# Antibody Fv variants against a bacterial antibiotic biosynthesis monooxygenase

The target, antibiotic biosynthesis monooxygenase (residues unprefixed): MIEAVSKLFAKEDKIEDLISVFKEMVEPTKKEKGYILYEMYQDKDNPSVLIVLEQWESKEDFDAHCSSEHFYRIVPQMLACMDKESEVNICHRVA

The starting Fv (heavy chain H: and light chain L:, each numbered sequentially): VH: QVQLVQSGAEVKKPGASVKVSCKAFGYTFIKYVMHWVRQAPGQGLEWVGWIIPAIGITRYAQKFQGRVTMTRDTSISTAYMELSRLRSDDTAVYYCARLLTYDFYTGLAYWGQGTMVTVSS VL: DIQMTQSPSSVSASVGDRVTIACQASQSISNFLNWYQQRPGKAPQLLIYKASSLHSGVPSRFSGSGSGTDFTLTINSLQPEDFATYYCQQSYTSSWTFGGGTKLEIK

Computed backbone of the complex, before any changes:
């Protein structure tokens, strides 16, 4: 099982655009083999900070997501909305 | 003005590793995929792989899988390609190159000057 | 991987000639095909992207056509500076591939 927490930093004038583009990613992602969880949350105190939670049954399934048509079509639009490099932590549940 | 400046030529023995750097100027480094392409003397272009600097996701050509690692340091706008277990047929000019737009389906519009890597005993 | 096959591997032509270079993909790549020019000792330069779109600064004598599996680069009225090697390349999938190249020699 792969579990990931990603913190995305939107440009202040692109926050709603980043959210909208991510929403387009959600439905195709739910149809992928090994999908468990794929959600975005917004920090209540800092609206430009968006947190993505992901769970996949295997590393192979996560890698396939990163090679998918919807990833390649949609990720460039997300990058255009970002202010700086994301912070990504590959995790496992401990509690 | 977009510019990609690569590290200097390298001479290596078989079995060694090489790490080539590519420093980007004139654009927002994290927004564009960086590709690596090589060309052996007298031969055609060969795609090595790409990296998305903003998120660190990579893809490598199958023949390099397990021998190549692409990384970046976004604080200095620099991409790296490391190739291990070098063989004489890895002798080539290695280019970094950036897409025309952030659209992954476009072509490579901006190229580094190339880094000659020579593998000889 | 999608194999890209270029033909011919080399061609000799005179200034003013019309030259056509073919590129064939092993499966449909829609219009996600790019063309590059490489002069001796230089890095490649993008000529055409998405099959038919001319990159900025490329002379109008260059044109690209095709979709699916069969693509063509055409040079109308060949000039001395067009002596180079030409490559096609598919960007349809996450694993890119180049054609083998076509060397254009001026008679």
């Amino acid at each position: 099982m792969i579990e990931a927490v990603s913190k995305l930093f939107a440009k202040e004038d692109k926050i709603e655009d980043l959210i909208s583009v991510f929403k387009e990613m959600v439905e195709p992602t739910k149809k992928e083999k090994g999908y468990i969880l794929y959600e975005m949350y917004q920090d209540k105190d800092n609206p430009s900070v968006l947190i993505v939670l992901e769970q996949w049954e295997s590393k192979e399934d996560f890698d396939a997501h990163c090679s998918s048509e919807h990833f390649y079509r949609i990720v460039p639009q997300m990058l255009a909305c970002m202010d700086k490099e994301s912070e990504v932590n590959i995790c496992h549940r401990v509690a | 003005q977009v510019q990609l400046v690569q590290s200097g030529a390298e001479v290596k023995k078989p079995g060694a590793s090489v790490k080539v750097s590519c420093k980007a100027f004139g654009y927002t480094f994290i927004k564009y995929v960086m590709h690596w392409v090589r060309q052996a003397p007298g031969q055609g272009l060969e795609w090595v792989g790409w990296i998305i600097p903003a998120i660190g996701i990579t893809r490598y050509a199958q023949k390099f899988q397990g021998r190549v690692t692409m990384t970046r340091d976004t604080s200095i706008s620099t991409a790296y390609m490391e190739l291990s277990r070098l063989r004489s047929d890895d002798t080539a000019v290695y280019y970094c190159a950036r897409l025309l737009t952030y659209d992954f389906y476009t072509g490579l519009a901006y190229w580094g000057q190339g880094t000659m890597v020579t593998v000889s005993s | 991987d999608i194999q890209m096959t270029q033909s011919p591997s080399s061609v000799s032509a005179s200034v003013g000639d019309r030259v056509t270079i073919a590129c064939q993909a092993s499966q449909s790549i829609s219009n996600f095909l790019n063309w590059y020019q490489q002069r001796p000792g230089k890095a490649p330069q993008l000529l055409i992207y998405k099959a038919s779109s001319l990159h900025s600064g490329v002379p109008s004598r260059f044109s690209g056509s095709g979709s699916g599996t069969d693509f063509t680069l055409t040079i109308n009225s060949l000039q001395p500076e067009d002596f180079a090697t030409y490559y096609c390349q598919q960007s349809y999938t996450s694993s890119w591939t180049f054609g083998g190249g076509t060397k254009l020699e001026i008679k």

All structures and binding effects here were computed rather than measured, and may be mistaken.

## L:S94N

With L:S94N, the prediction was for binding about equal to that of the starting design, which remained the baseline. In CDR-L3, the serine had rested against Y72 and hydrogen-bonded to it, whereas asparagine lay against S67. That hydrogen bond therefore seemed dispensable.

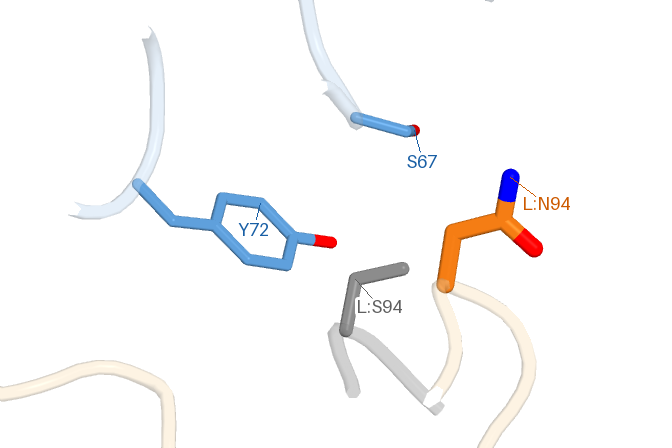
L:S94N beside S67 and Y72, with the old side chain gray, the new one orange and target residues blue. Each close-up shows one of several predicted models, with close polar atoms joined by dashes; the text counts only contacts that most of the models share.

## H:D103G

When the binder carried H:D103G, its predicted affinity fell. This CDR-H3 aspartate had no consistent target contact, and the mutant could not be placed reliably, so contacts did not explain the loss. Glycine may have made the loop too flexible.

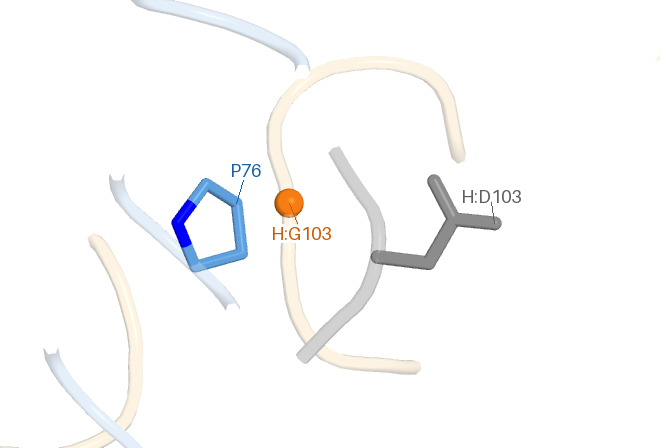
H:D103G, shown with target residue P76.

## H:F104L

H:F104L, compared with the baseline, was predicted to reduce affinity. The CDR-H3 phenylalanine had lain against Y72 and P76 on a helical part of the target. With leucine the binding geometry was uncertain, suggesting that a smaller hydrophobic group could not replace the broad ring.

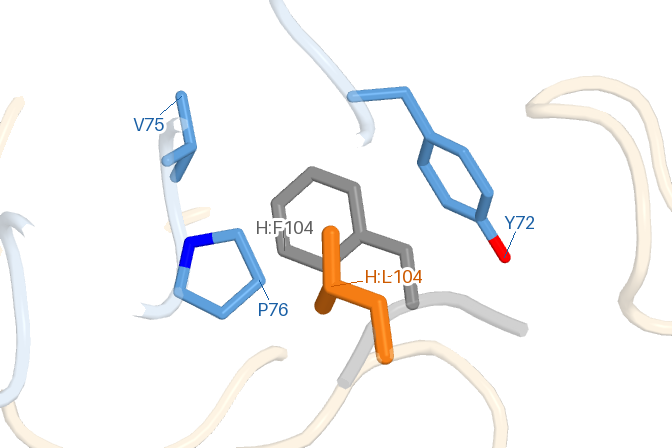
H:F104L beside target residues Y72, V75 and P76.

## H:F104D

Taking on H:F104D resulted in a large predicted loss of binding. No dependable arrangement of the complex emerged. Aspartate removed the ring that had met Y72 and P76 and put a charge near a largely nonpolar surface, which may explain why it fared worse than leucine.

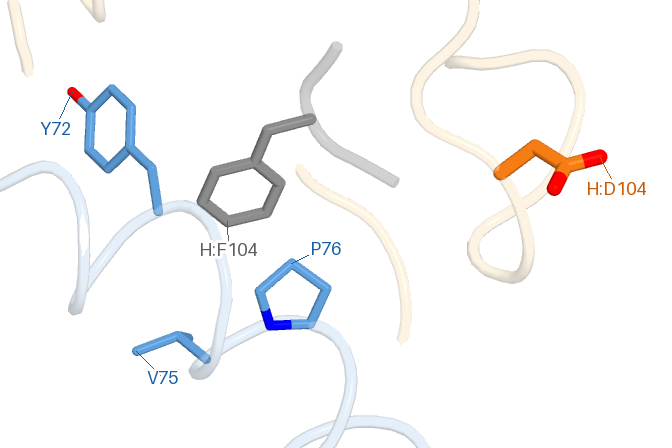
H:F104D laid onto the baseline pose, with target residues Y72, V75 and P76.

## H:K31I

With H:K31I in place, modelled affinity held about steady, and the mutation was not kept. The CDR-H1 lysine had touched A80 while sitting near the like charge of K11. Isoleucine removed that charge and contacted L79 instead, apparently an even trade.

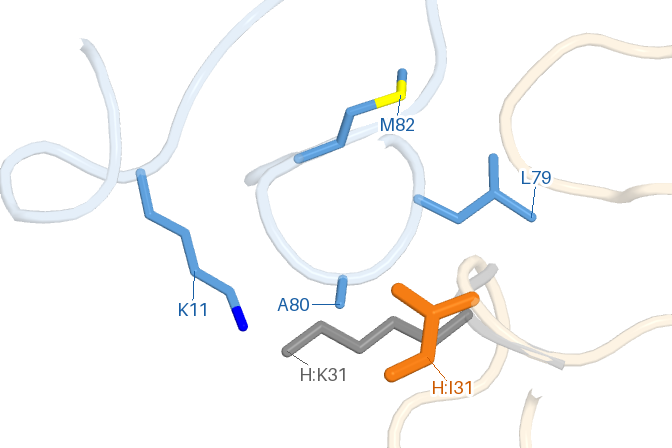
H:K31I among target residues K11, L79, A80 and M82.

## H:W50V

Relative to the baseline, H:W50V was predicted to lower affinity. The CDR-H2 tryptophan had pressed against Y72, and valine was probably too short to reach it, although the mutant's placement was too uncertain to confirm this.

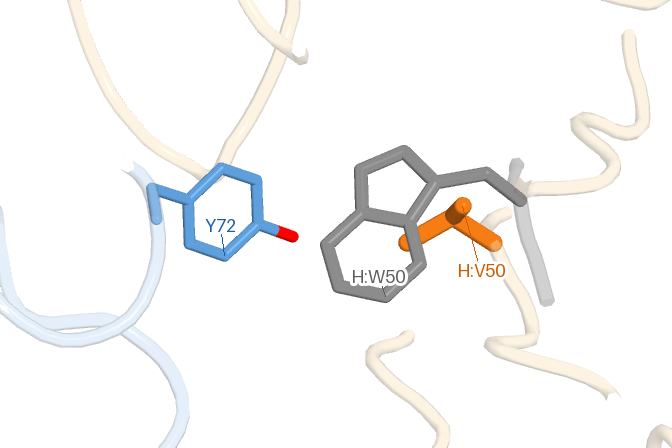
H:W50V, shown with target residue Y72.

## H:I57W

The computed result of H:I57W was a severe loss of binding. Isoleucine at this CDR-H2 position had fitted against C66 and F71. The mutant lacked a well-defined binding mode, plausibly because the much larger indole did not fit there.

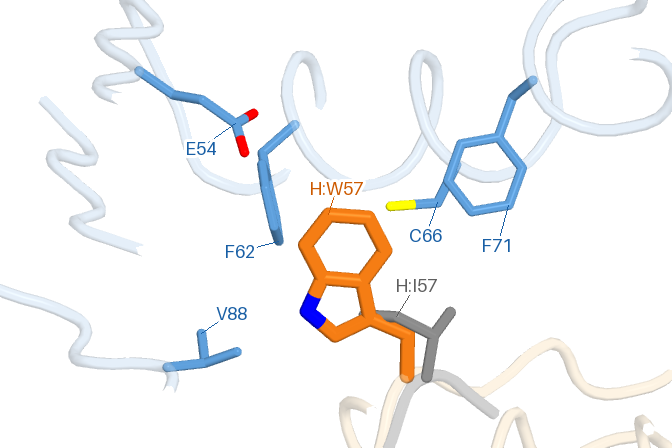
H:I57W among target residues E54, F62, C66, F71 and V88.

## H:I30L

Once the binder bore H:I30L, its expected affinity dropped. The CDR-H1 isoleucine had leaned on K84 in a target loop, while leucine's contacts could not be assigned with confidence. As the two are equal in size, branching near the backbone may have mattered.

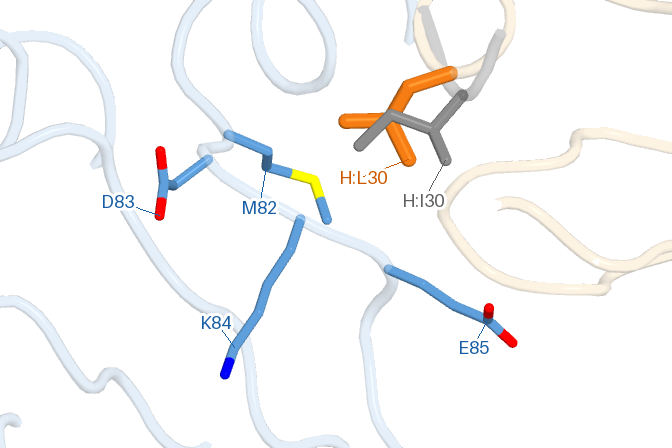
H:I30L beside target residues M82, D83, K84 and E85.

## H:I57F

Against the baseline, H:I57F was predicted to reduce affinity sharply. Isoleucine's fit with C66 and F71 gave way to an uncertain complex, as it had with tryptophan. Together, the two mutants suggested little room here for an aromatic ring.

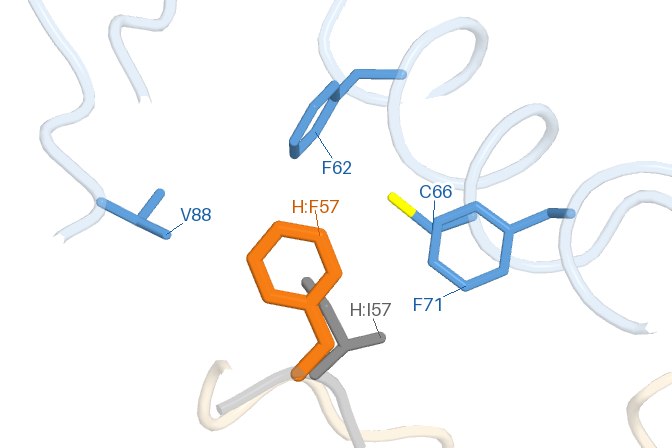
H:I57F among target residues F62, C66, F71 and V88.

## H:R59S

Introducing H:R59S brought essentially no change in predicted binding, so arginine stayed. This CDR-H2 residue had hydrogen-bonded to S67, whereas serine made no lasting contact. Elsewhere, H:I55 came against M82. Either the bond contributed little or the new contact offset its loss.

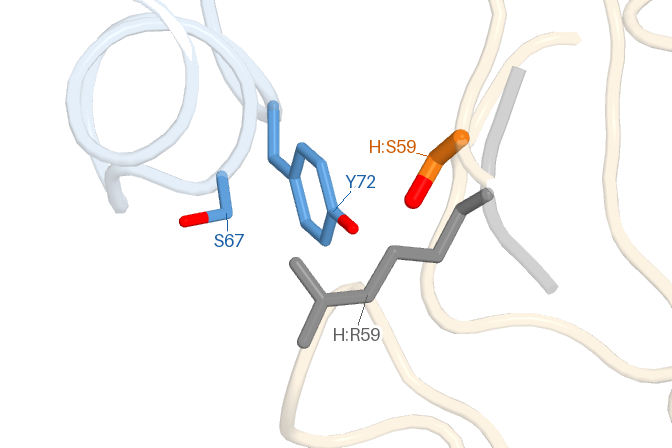
H:R59S beside target residues S67 and Y72.

## H:I55V

When the binder carried H:I55V, its computed affinity declined. The CDR-H2 isoleucine had only grazed F71, V75 and S86, and the valine mutant had no trustworthy placement. Shortening the side chain may have removed what little contact there was.

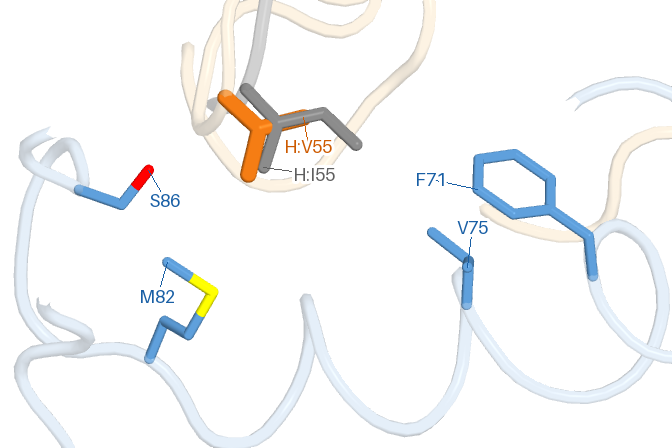
H:I55V among target residues F71, V75, M82 and S86.

## L:S94A

L:S94A was predicted to roughly preserve the baseline's affinity and was not carried forward. Alanine lost the hydrogen bond to Y72 but sat against both Y72 and S67, and H:I55 again met M82. As with asparagine, the serine hydroxyl appeared unnecessary.

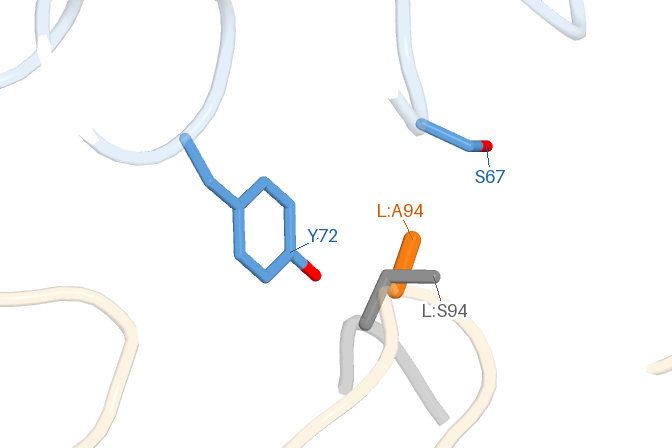
L:S94A beside target residues S67 and Y72.

## H:I55F

Taking on H:I55F gave a predicted improvement in binding, and this mutant became the baseline. Where isoleucine had skimmed F71, V75 and S86, phenylalanine settled against L8, V75, L79, M82 and S86. The ring probably filled a mostly hydrophobic hollow between helix, strand and loop, consistent with the decline seen for the smaller valine.

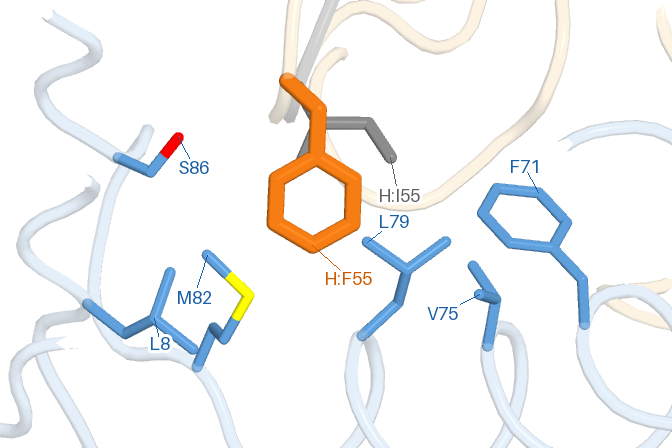
H:I55F among target residues L8, F71, V75, L79, M82 and S86.

## H:I30D

With H:I30D added to the new baseline, predicted affinity fell steeply. Isoleucine had lain along K84, and the mutant's orientation on the target was unresolved. Although aspartate can pair with lysine, K84 is flanked by D83 and E85, so repulsion may have compounded the loss of nonpolar contact.

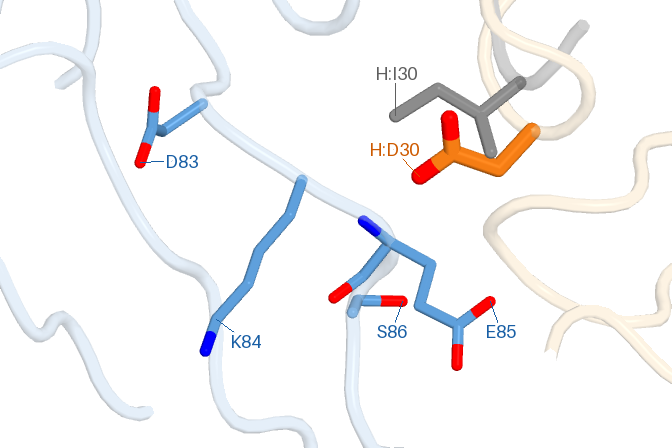
H:I30D beside target residues D83, K84, E85 and S86.

## H:I52F

H:I52F, compared with the baseline, was predicted to weaken affinity greatly. The CDR-H2 isoleucine had nestled against F71 and L79, and no reliable complex was obtained with phenylalanine. Unlike the space at H:55, this one was probably already filled.

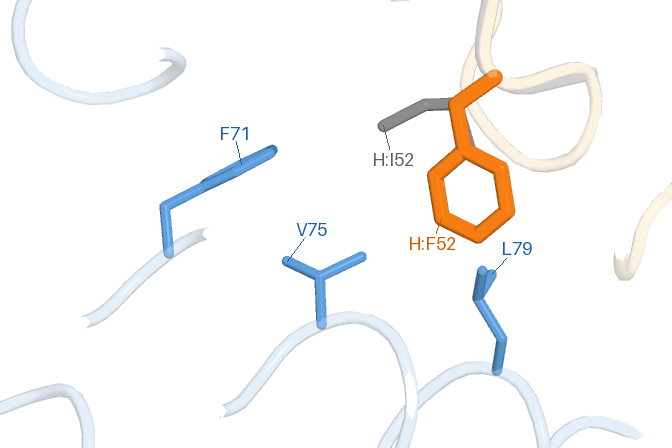
H:I52F laid onto the baseline pose, with target residues F71, V75 and L79.

## H:A54N

The modelled result of H:A54N was a large improvement in binding, and it joined H:F55 in the baseline. This CDR-H2 alanine had hydrogen-bonded to S86 through its backbone alone. Asparagine kept the backbone-to-backbone bond, formed hydrogen bonds with the backbones of K84 and S86 and with the S86 side chain, and touched L79. Its amide likely suited the loop's exposed polar groups.

Elsewhere, H:I30 gained contact with D83 and H:F55 with V88. H:I57 lost contact with F71, and L:S94 lost a hydrogen bond that it had made to S67 in the preceding baseline.

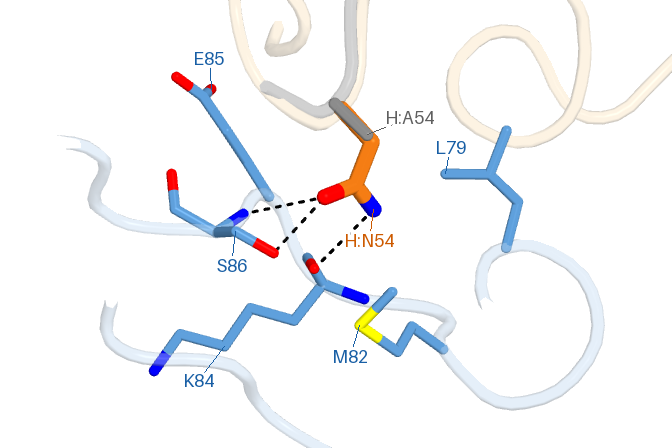
H:A54N among target residues L79, M82, K84, E85 and S86.

## H:Y102L

When the binder also carried H:Y102L, its predicted affinity rose, and the mutation was kept. By this stage the CDR-H3 tyrosine only brushed P76, whereas leucine rested on A80. H:F104 gained contact with V75 and L79, and H:I57 regained F71. The smaller residue may have let the loop seat more closely on the helix.

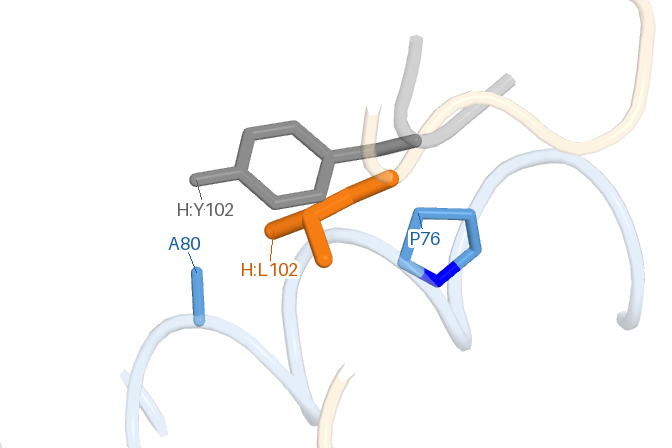
H:Y102L beside target residues P76 and A80.

## L:T93N

Relative to that baseline, L:T93N was predicted to leave affinity about the same, and it was not adopted. Threonine and asparagine both made only glancing contact with Y72, suggesting that this CDR-L3 position was peripheral.

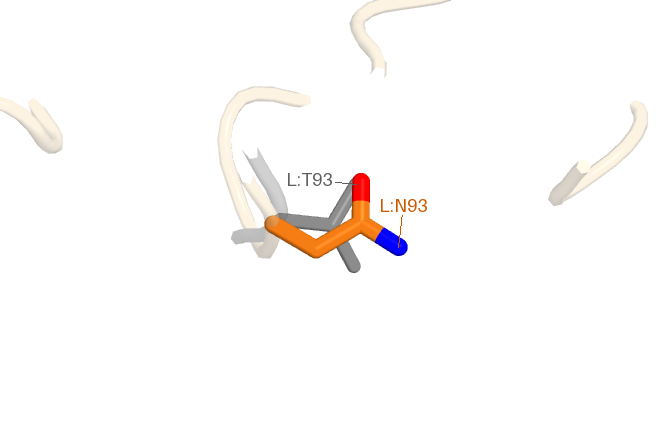
L:T93N, with no target residue close enough to be drawn.

## The final design

The best-ranked design combined H:I55F, H:A54N and H:Y102L, and was predicted to bind far better than the starting Fv.

Its sequence: VH: QVQLVQSGAEVKKPGASVKVSCKAFGYTFIKYVMHWVRQAPGQGLEWVGWIIPNFGITRYAQKFQGRVTMTRDTSISTAYMELSRLRSDDTAVYYCARLLTLDFYTGLAYWGQGTMVTVSS VL: DIQMTQSPSSVSASVGDRVTIACQASQSISNFLNWYQQRPGKAPQLLIYKASSLHSGVPSRFSGSGSGTDFTLTINSLQPEDFATYYCQQSYTSSWTFGGGTKLEIK

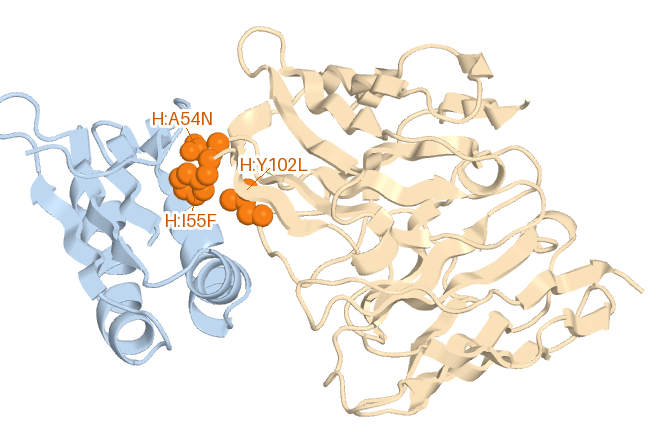
The whole final complex, with the target pale blue, the binder pale orange and the side chains at H:N54, H:F55 and H:L102 as orange spheres.

## What the target wants from a binder

The predictions favored an interface led by the heavy chain, with side chains closely matched in size. In CDR-H2, they favored asparagine at H:54 to hydrogen-bond with the K84 to S86 loop, and phenylalanine at H:55 to cover L79, M82 and V88. Compact isoleucines suited H:52, against F71 and L79, and H:57, against C66 and F71.

Along the helical surface, the preferred residues were tryptophan at H:50 on Y72, phenylalanine at H:104 across Y72, V75, P76 and L79, and leucine at H:102 on A80. Isoleucine suited H:30 beside D83 to E85. H:Y105 also met Y72, and framework residues H:R72 and H:T74 made a salt bridge and a hydrogen bond, respectively, with E85, though none of these three was varied. The substitutions tried at H:31, H:59, L:93 and L:94 made little difference.

The predictions most strongly disfavored aromatic bulk at H:52 or H:57 and aspartate at H:30 or H:104. They also argued against smaller side chains at H:50, H:55 and H:104, leucine at H:30 and glycine at H:103.